# A nanobody against a Ligilactobacillus ruminis helix-turn-helix protein

The target was a helix-turn-helix domain-containing protein from Ligilactobacillus ruminis, possibly just one domain of it. The site lay across helices in its second half and neighbouring loops, including both ends of the chain.

Target sequence: MLNLNELKAERIRRGYSVEGLAQKMGHRKDWIYRRESGQATLGAYEFIEICQAMGCTEEETFSLFARLSHNWDKKGEDNLIHQ

Starting nanobody (VHH): EVQLVESGGGLVQAGGSLRLSCAASGSISDFLSSRWYRQAPGKQRELVASIGIGFSPKYVDSVKGRFTISRDNAENTLYLQMNSLKPEDTAVYYCWDLDWDPDGPSYWGQGTQVTVSS

A model of the two together, with the target as the first chain:
Amino acid sequence: MLNLNELKAERIRRGYSVEGLAQKMGHRKDWIYRRESGQATLGAYEFIEICQAMGCTEEETFSLFARLSHNWDKKGEDNLIHQ
Amino acid sequence: EVQLVESGGGLVQAGGSLRLSCAASGSISDFLSSRWYRQAPGKQRELVASIGIGFSPKYVDSVKGRFTISRDNAENTLYLQMNSLKPEDTAVYYCWDLDWDPDGPSYWGQGTQVTVSS
């Protein structure tokens, strides 16, 4: 289960409103809210689209995914997304 | 759970080419990032190339212009095209995959040997 509160926290930290970010992406005003609240499914492509709209680098994008995925750091020797 | 299997390694003369493949099997998930690493005898494992959804491919300087990473998403298969091979490229090559799976997102392959003779 993704920790969607980490997605919300990152959007707020970067200074985006839910409606403003959705409209910047060319979506309906409720598009971000529905995905942050779990009312709509957040898939891989939607996650990447959100991160790109917020101006995230590749490193920042995968670091955010690690925060959404609480078991990431336990899977091996390679912790590269945190660098 | 995903298993990654590398293939396409072997012995090749300097200046030659090889194409490595890394096939994913098991549970189906969307990929986020895939990478090739290599480890030469007596050296640490190093990143060679990476490809991520929505981002341009990246390469270590020593292989730029010679190696090309690509991915066939329909077949869940990662490739490394290696041209103009040098003895310094001799190593075991490993694939690594990061999937859209919050419970078990990263996987390593077992490796395939590449040997470049002068």

Numbering runs sequentially along each chain, not by an antibody scheme. All structures and effects here were computed, so each outcome reflects a predicted interface rather than an assay. Every step altered the binder's running best and was compared with it.

## CDR2 and CDR3 against the helices and loops

Step 1 was F55->E, in CDR2, where the phenylalanine had rested on target T57, E58 and T61. Predicted binding went sharply downward, and no reliable pose emerged. Losing the ring and putting a negative charge beside target E58 may both have hurt.

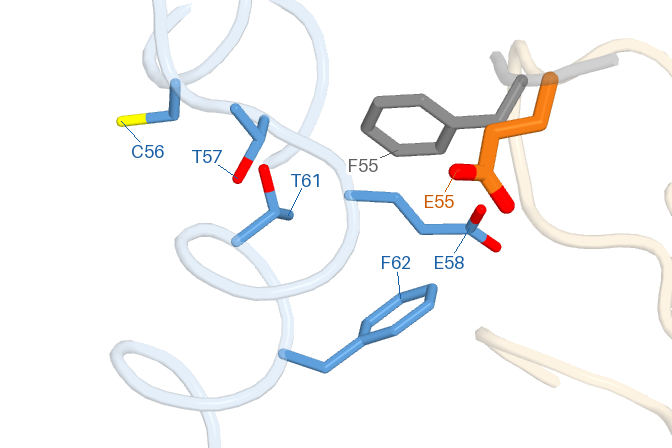
F55->E overlaid on the earlier pose near target T57, E58 and T61, with the old side chain gray, the new one orange and target residues blue. Each close-up shows one of several predicted models, with close polar atoms joined by dashes; only those that persist from model to model count as bonds in the text.

Step 2 was S33->V + D103->Y. In CDR1, S33 had touched target F62, while D103 in CDR3 had only grazed target M1, H70, N71 and K75. With both swaps, modelled affinity was preserved. Valine still met F62, and tyrosine lay against M1 and H70, hydrogen bonding to M1's backbone and, through its own backbone, to N71. Binder L98 lost contact with F62, perhaps offsetting those gains. Neither swap was kept.

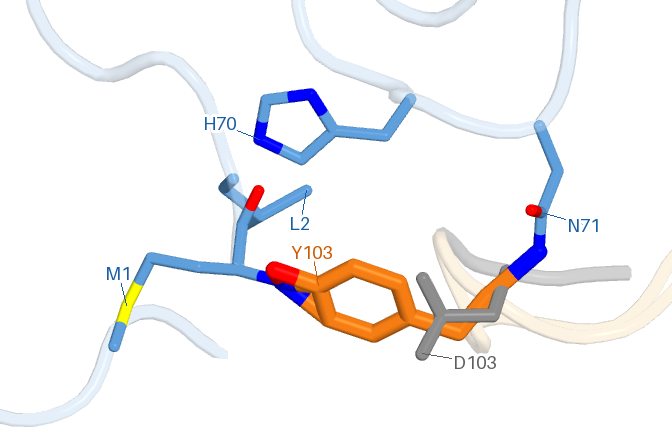
D103->Y beside target M1, L2, H70 and N71.

Step 3 was W100->R + D103->L, both in CDR3. W100 had nestled among target L2, L42, G43, A44, F47 and F65, and D103 had made its glancing contacts. The predicted result was a large loss of binding, with no dependable pose. A charge would plausibly suit that hydrophobic pocket badly, though the swaps' effects could not be separated.

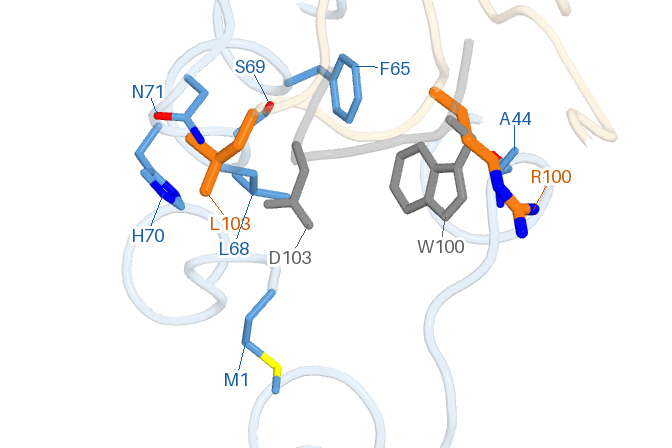
W100->R + D103->L overlaid on the earlier pose near target M1, A44, F65 and H70.

Step 4 was F55->R + W96->I, replacing the ring on target T57, E58 and T61 and a CDR3 tryptophan on target W72. Binding was expected to be far poorer, and the binder could not be placed with confidence. Arginine might have paired with E58, but any such benefit apparently fell short. Either swap could have caused the loss.

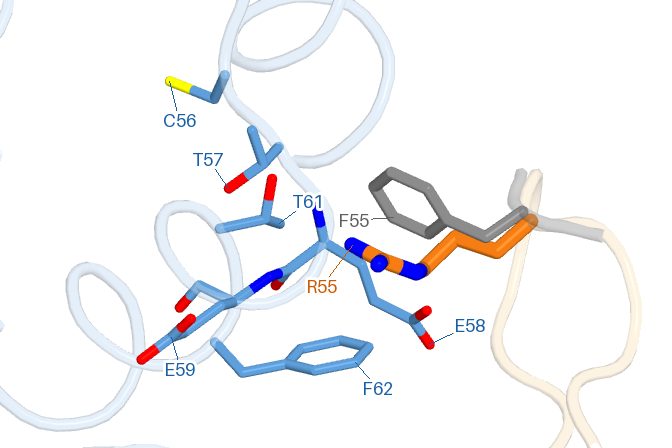
F55->R overlaid on the earlier pose near target T57, E58, E59 and T61.

Step 5, F55->N, changed only the residue on target T57, E58 and T61. The computed direction was steeply downward, again without a credible pose. Asparagine is neutral, so unwanted charge could not be the whole explanation at this position. The missing ring was the common thread.

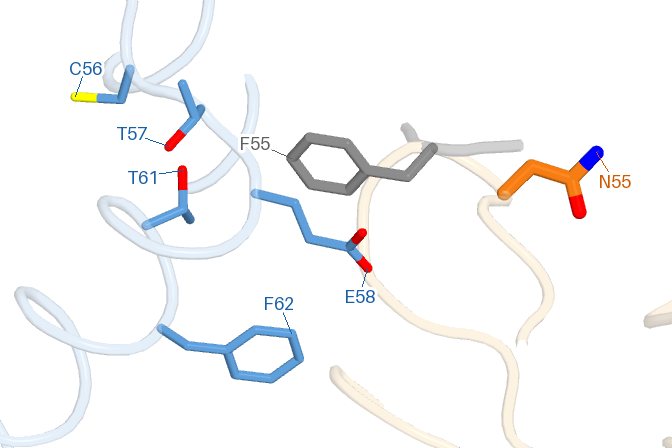
F55->N near target T57, E58, T61 and F62.

Step 6 was W100->F, in the pocket lined by target L2, L42, G43, A44, F47 and F65. Predicted affinity held about level. Phenylalanine reached the same residues, suggesting that a smaller aromatic ring could serve, although binder L98 lost target F62 and binder P102 stopped resting on target S69. Tryptophan stayed.

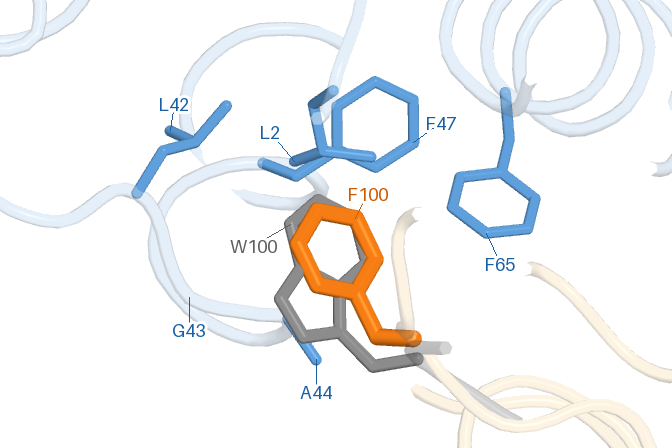
W100->F among target L2, L42, A44, F47 and F65.

Step 7 was I53->L, in CDR2, where isoleucine had leaned on target Y45 and I48. The modelled result was an improvement in binding, and this became the running best. Leucine kept both contacts and added target A44. It branches farther from the backbone than isoleucine, which probably fitted this nonpolar helix face better.

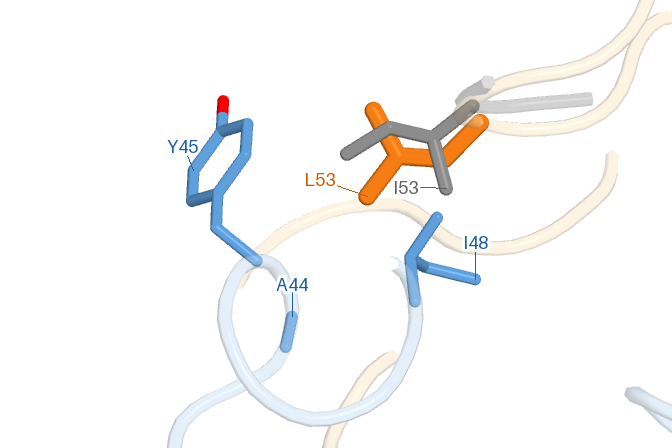
I53->L against target A44, Y45 and I48.

Step 8 was P102->L, in CDR3. The proline had touched target M1, L2 and S69 and shared a backbone hydrogen bond with target H70. Binding was predicted to be poorer. The pose shifted, and leucine kept M1 and L2 but gave up S69 and H70. Its backbone bonded to target N71, while binder D103 lost its own bond there. Proline's rigid ring may have been holding the loop in shape.

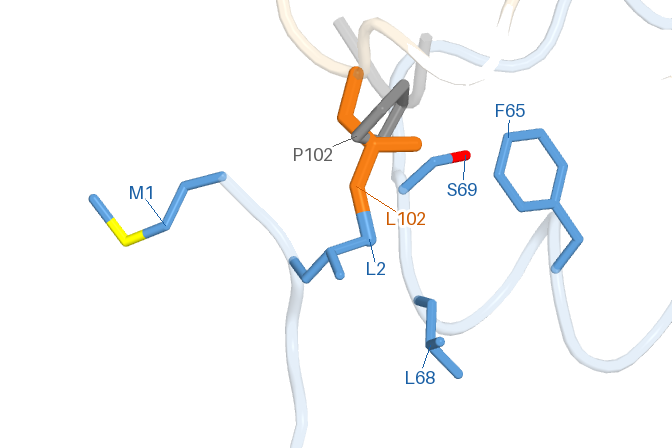
P102->L near target M1, L2, F65 and S69.

## The target's helical face and the loop beside it

Step 9 was L32->H, in CDR1, where leucine had sat against target I48, F62 and F65. Computed binding fell a long way, leaving no trustworthy pose. Histidine's polar ring was probably a poor match for such greasy neighbours.

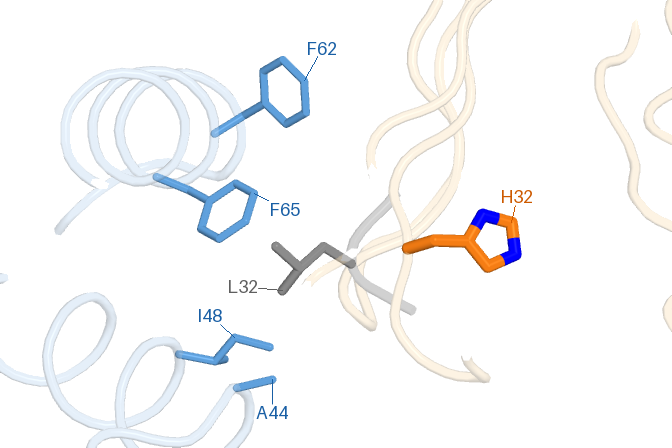
L32->H near target I48, F62 and F65.

Step 10 was F55->L. In the running best, the ring touched target T57, E58, T61 and also F62. Modelled affinity dropped steeply, and no convincing pose was found. Since even a hydrophobic replacement fared like the polar and charged ones, the position seemed to need a broad, flat aromatic surface.

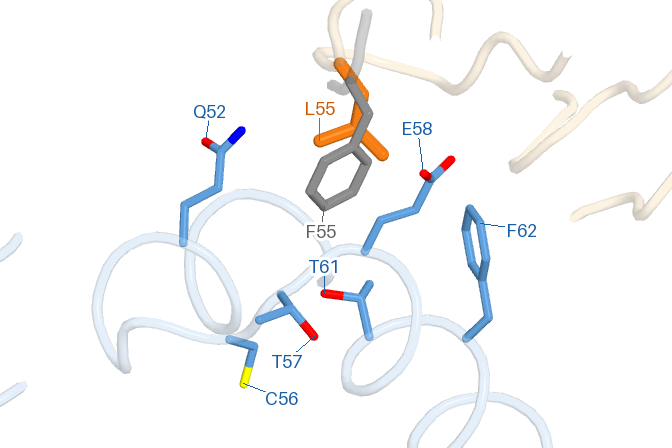
F55->L near target T57, E58, T61 and F62.

Step 11 was P102->I, again replacing the proline that met target M1, L2 and S69 and bonded to H70's backbone. The prediction was a loss of binding. Isoleucine touched M1, L2 and H70, but its backbone bond went to S69 instead. Binder D103 gained a hydrogen bond to target N71 and lost one to M1. As with leucine, the loop's bonds were rearranged, consistent with a shaping role for proline.

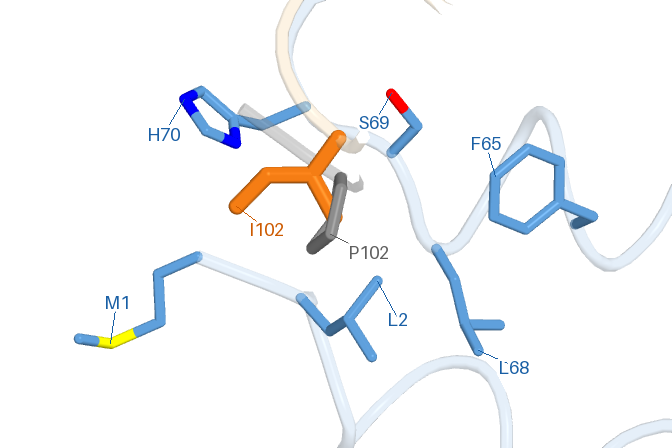
P102->I near target M1, L2, S69 and H70.

Step 12 was G52->Y, at a CDR2 glycine that had just brushed target E58 and F62. Binding was expected to be weaker. Tyrosine pressed on both residues, binder R35 gained a salt bridge to target D78, and binder K58 settled against target E58. However, binder P102 lost its backbone bond with target H70. The added bulk may have disturbed the wider fit.

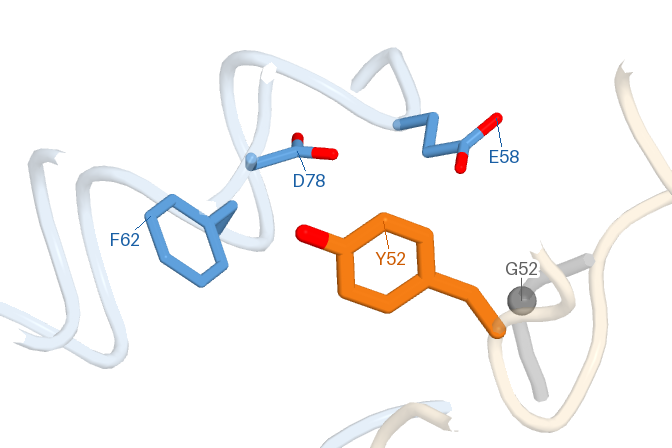
G52->Y near target E58, F62 and D78.

## The CDR loops around target E58, F62 and F65

Step 13 was S33->G + D103->Y. S33 had touched target F62, and D103 now hydrogen bonded to target M1, H70 and N71. Predicted binding went upward, and the pair entered the running best.

The pose shifted, with glycine scarcely reaching F62 and tyrosine retaining only the backbone bond to N71. Binder R35 gained contact with F62 and a salt bridge to target E59, and binder S50 bonded to target E58. Binder W100 lost a hydrogen bond to target L42, and binder P102 left target S69. Removing the serine side chain may have allowed this reseating, since valine with the same tyrosine had been neutral. That comparison predated I53->L, however, so neither swap could take sole credit.

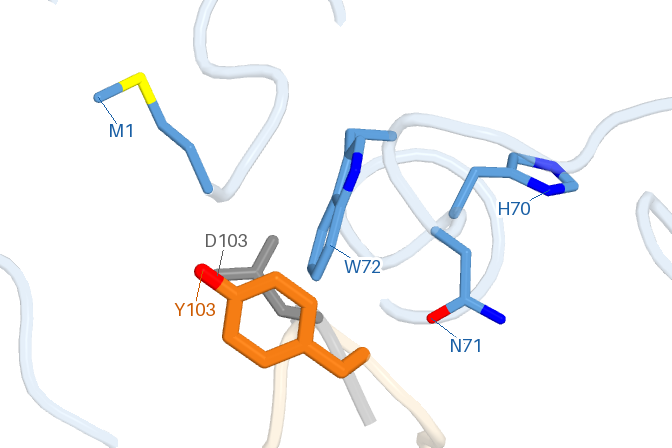
D103->Y near target M1, H70, N71 and W72.

Step 14 was G52->M, where the glycine's backbone now hydrogen bonded to target E58. Modelled affinity slipped. Methionine lay on target E58, T61 and F62, binder Y103 reached target M1, and framework W108 met target I81, but the backbone bond was gone. Even a flexible side chain seemed to obstruct the close approach that glycine allowed.

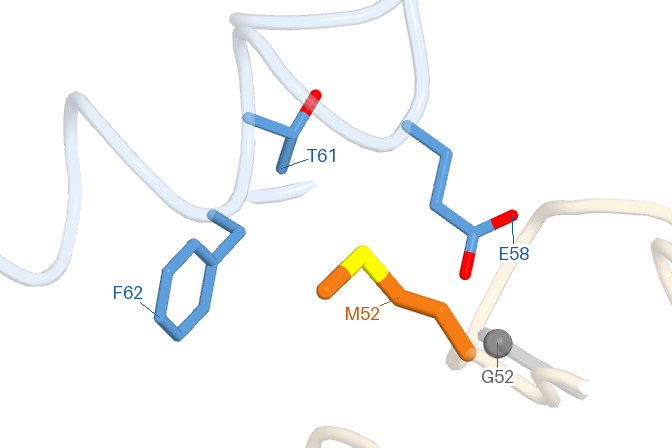
G52->M against target E58, T61 and F62.

Step 15 was G52->L + Y103->S, at residues whose backbones had bonded to target E58 and N71, respectively. The computed result was weaker binding. Leucine touched target I48, E58, T61 and F62, while serine only skimmed target M1 and K74. Both backbone bonds disappeared, as did binder R35's salt bridge to target E59, although binder F55 gained target I48. Crowding at position 52 would fit the earlier steps, but the serine may also have contributed.

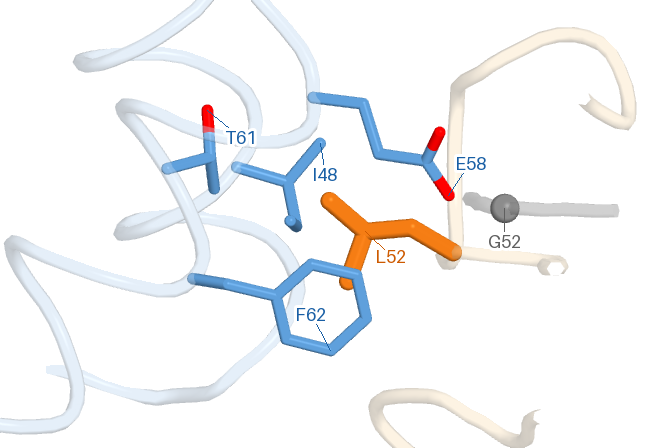
G52->L against target I48, E58, T61 and F62.

Step 16 was D99->Y, in CDR3, where aspartate had only marginal contact with target F65. Binding was predicted to be better, and the swap was kept. Tyrosine hardly touched F65 either, so direct contact did not explain the gain. Binder L98 and P105 now met target L80, and binder W96 hydrogen bonded to its backbone, while binder R35 lost its salt bridge to target E59. The effect may have come indirectly, through the loop's shape or charge.

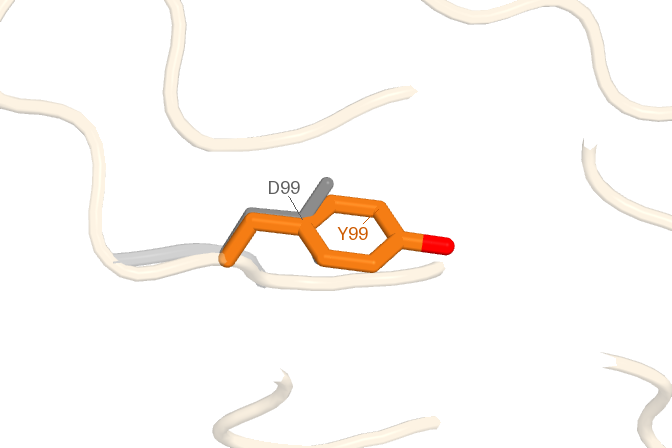
D99->Y, with no target residue close enough to be drawn.

## The interface as a whole

The best design carried S33->G + I53->L + D99->Y + D103->Y. It had a confidently modelled interface and was predicted to bind far better than the starting nanobody.

Final sequence: EVQLVESGGGLVQAGGSLRLSCAASGSISDFLGSRWYRQAPGKQRELVASIGLGFSPKYVDSVKGRFTISRDNAENTLYLQMNSLKPEDTAVYYCWDLYWDPYGPSYWGQGTQVTVSS

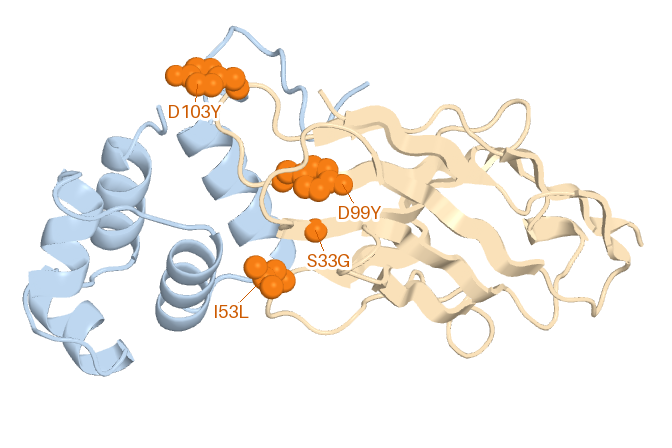
The final complex, with the target pale blue, the binder pale orange and side chains that differ from the start as orange spheres.

The predictions favored a largely hydrophobic, aromatic core. Binder position 55 needed phenylalanine over target T57, E58 and T61, and position 100 accepted tryptophan or phenylalanine in the pocket around target F47 and F65. Leucine suited position 32, against target I48 and F65, and position 53, against target Y45 and I48. Binder W96 and L98 also covered target F62 and L80, though neither was tested alone.

Around that core, the models preferred glycine at binder position 52, proline at 102, tyrosine at 99, and glycine at 33 together with tyrosine at 103. They argued against polar or charged residues in the core, losing the ring at 55, aliphatic substitutes for P102, and added bulk at 52, even when it made more contacts.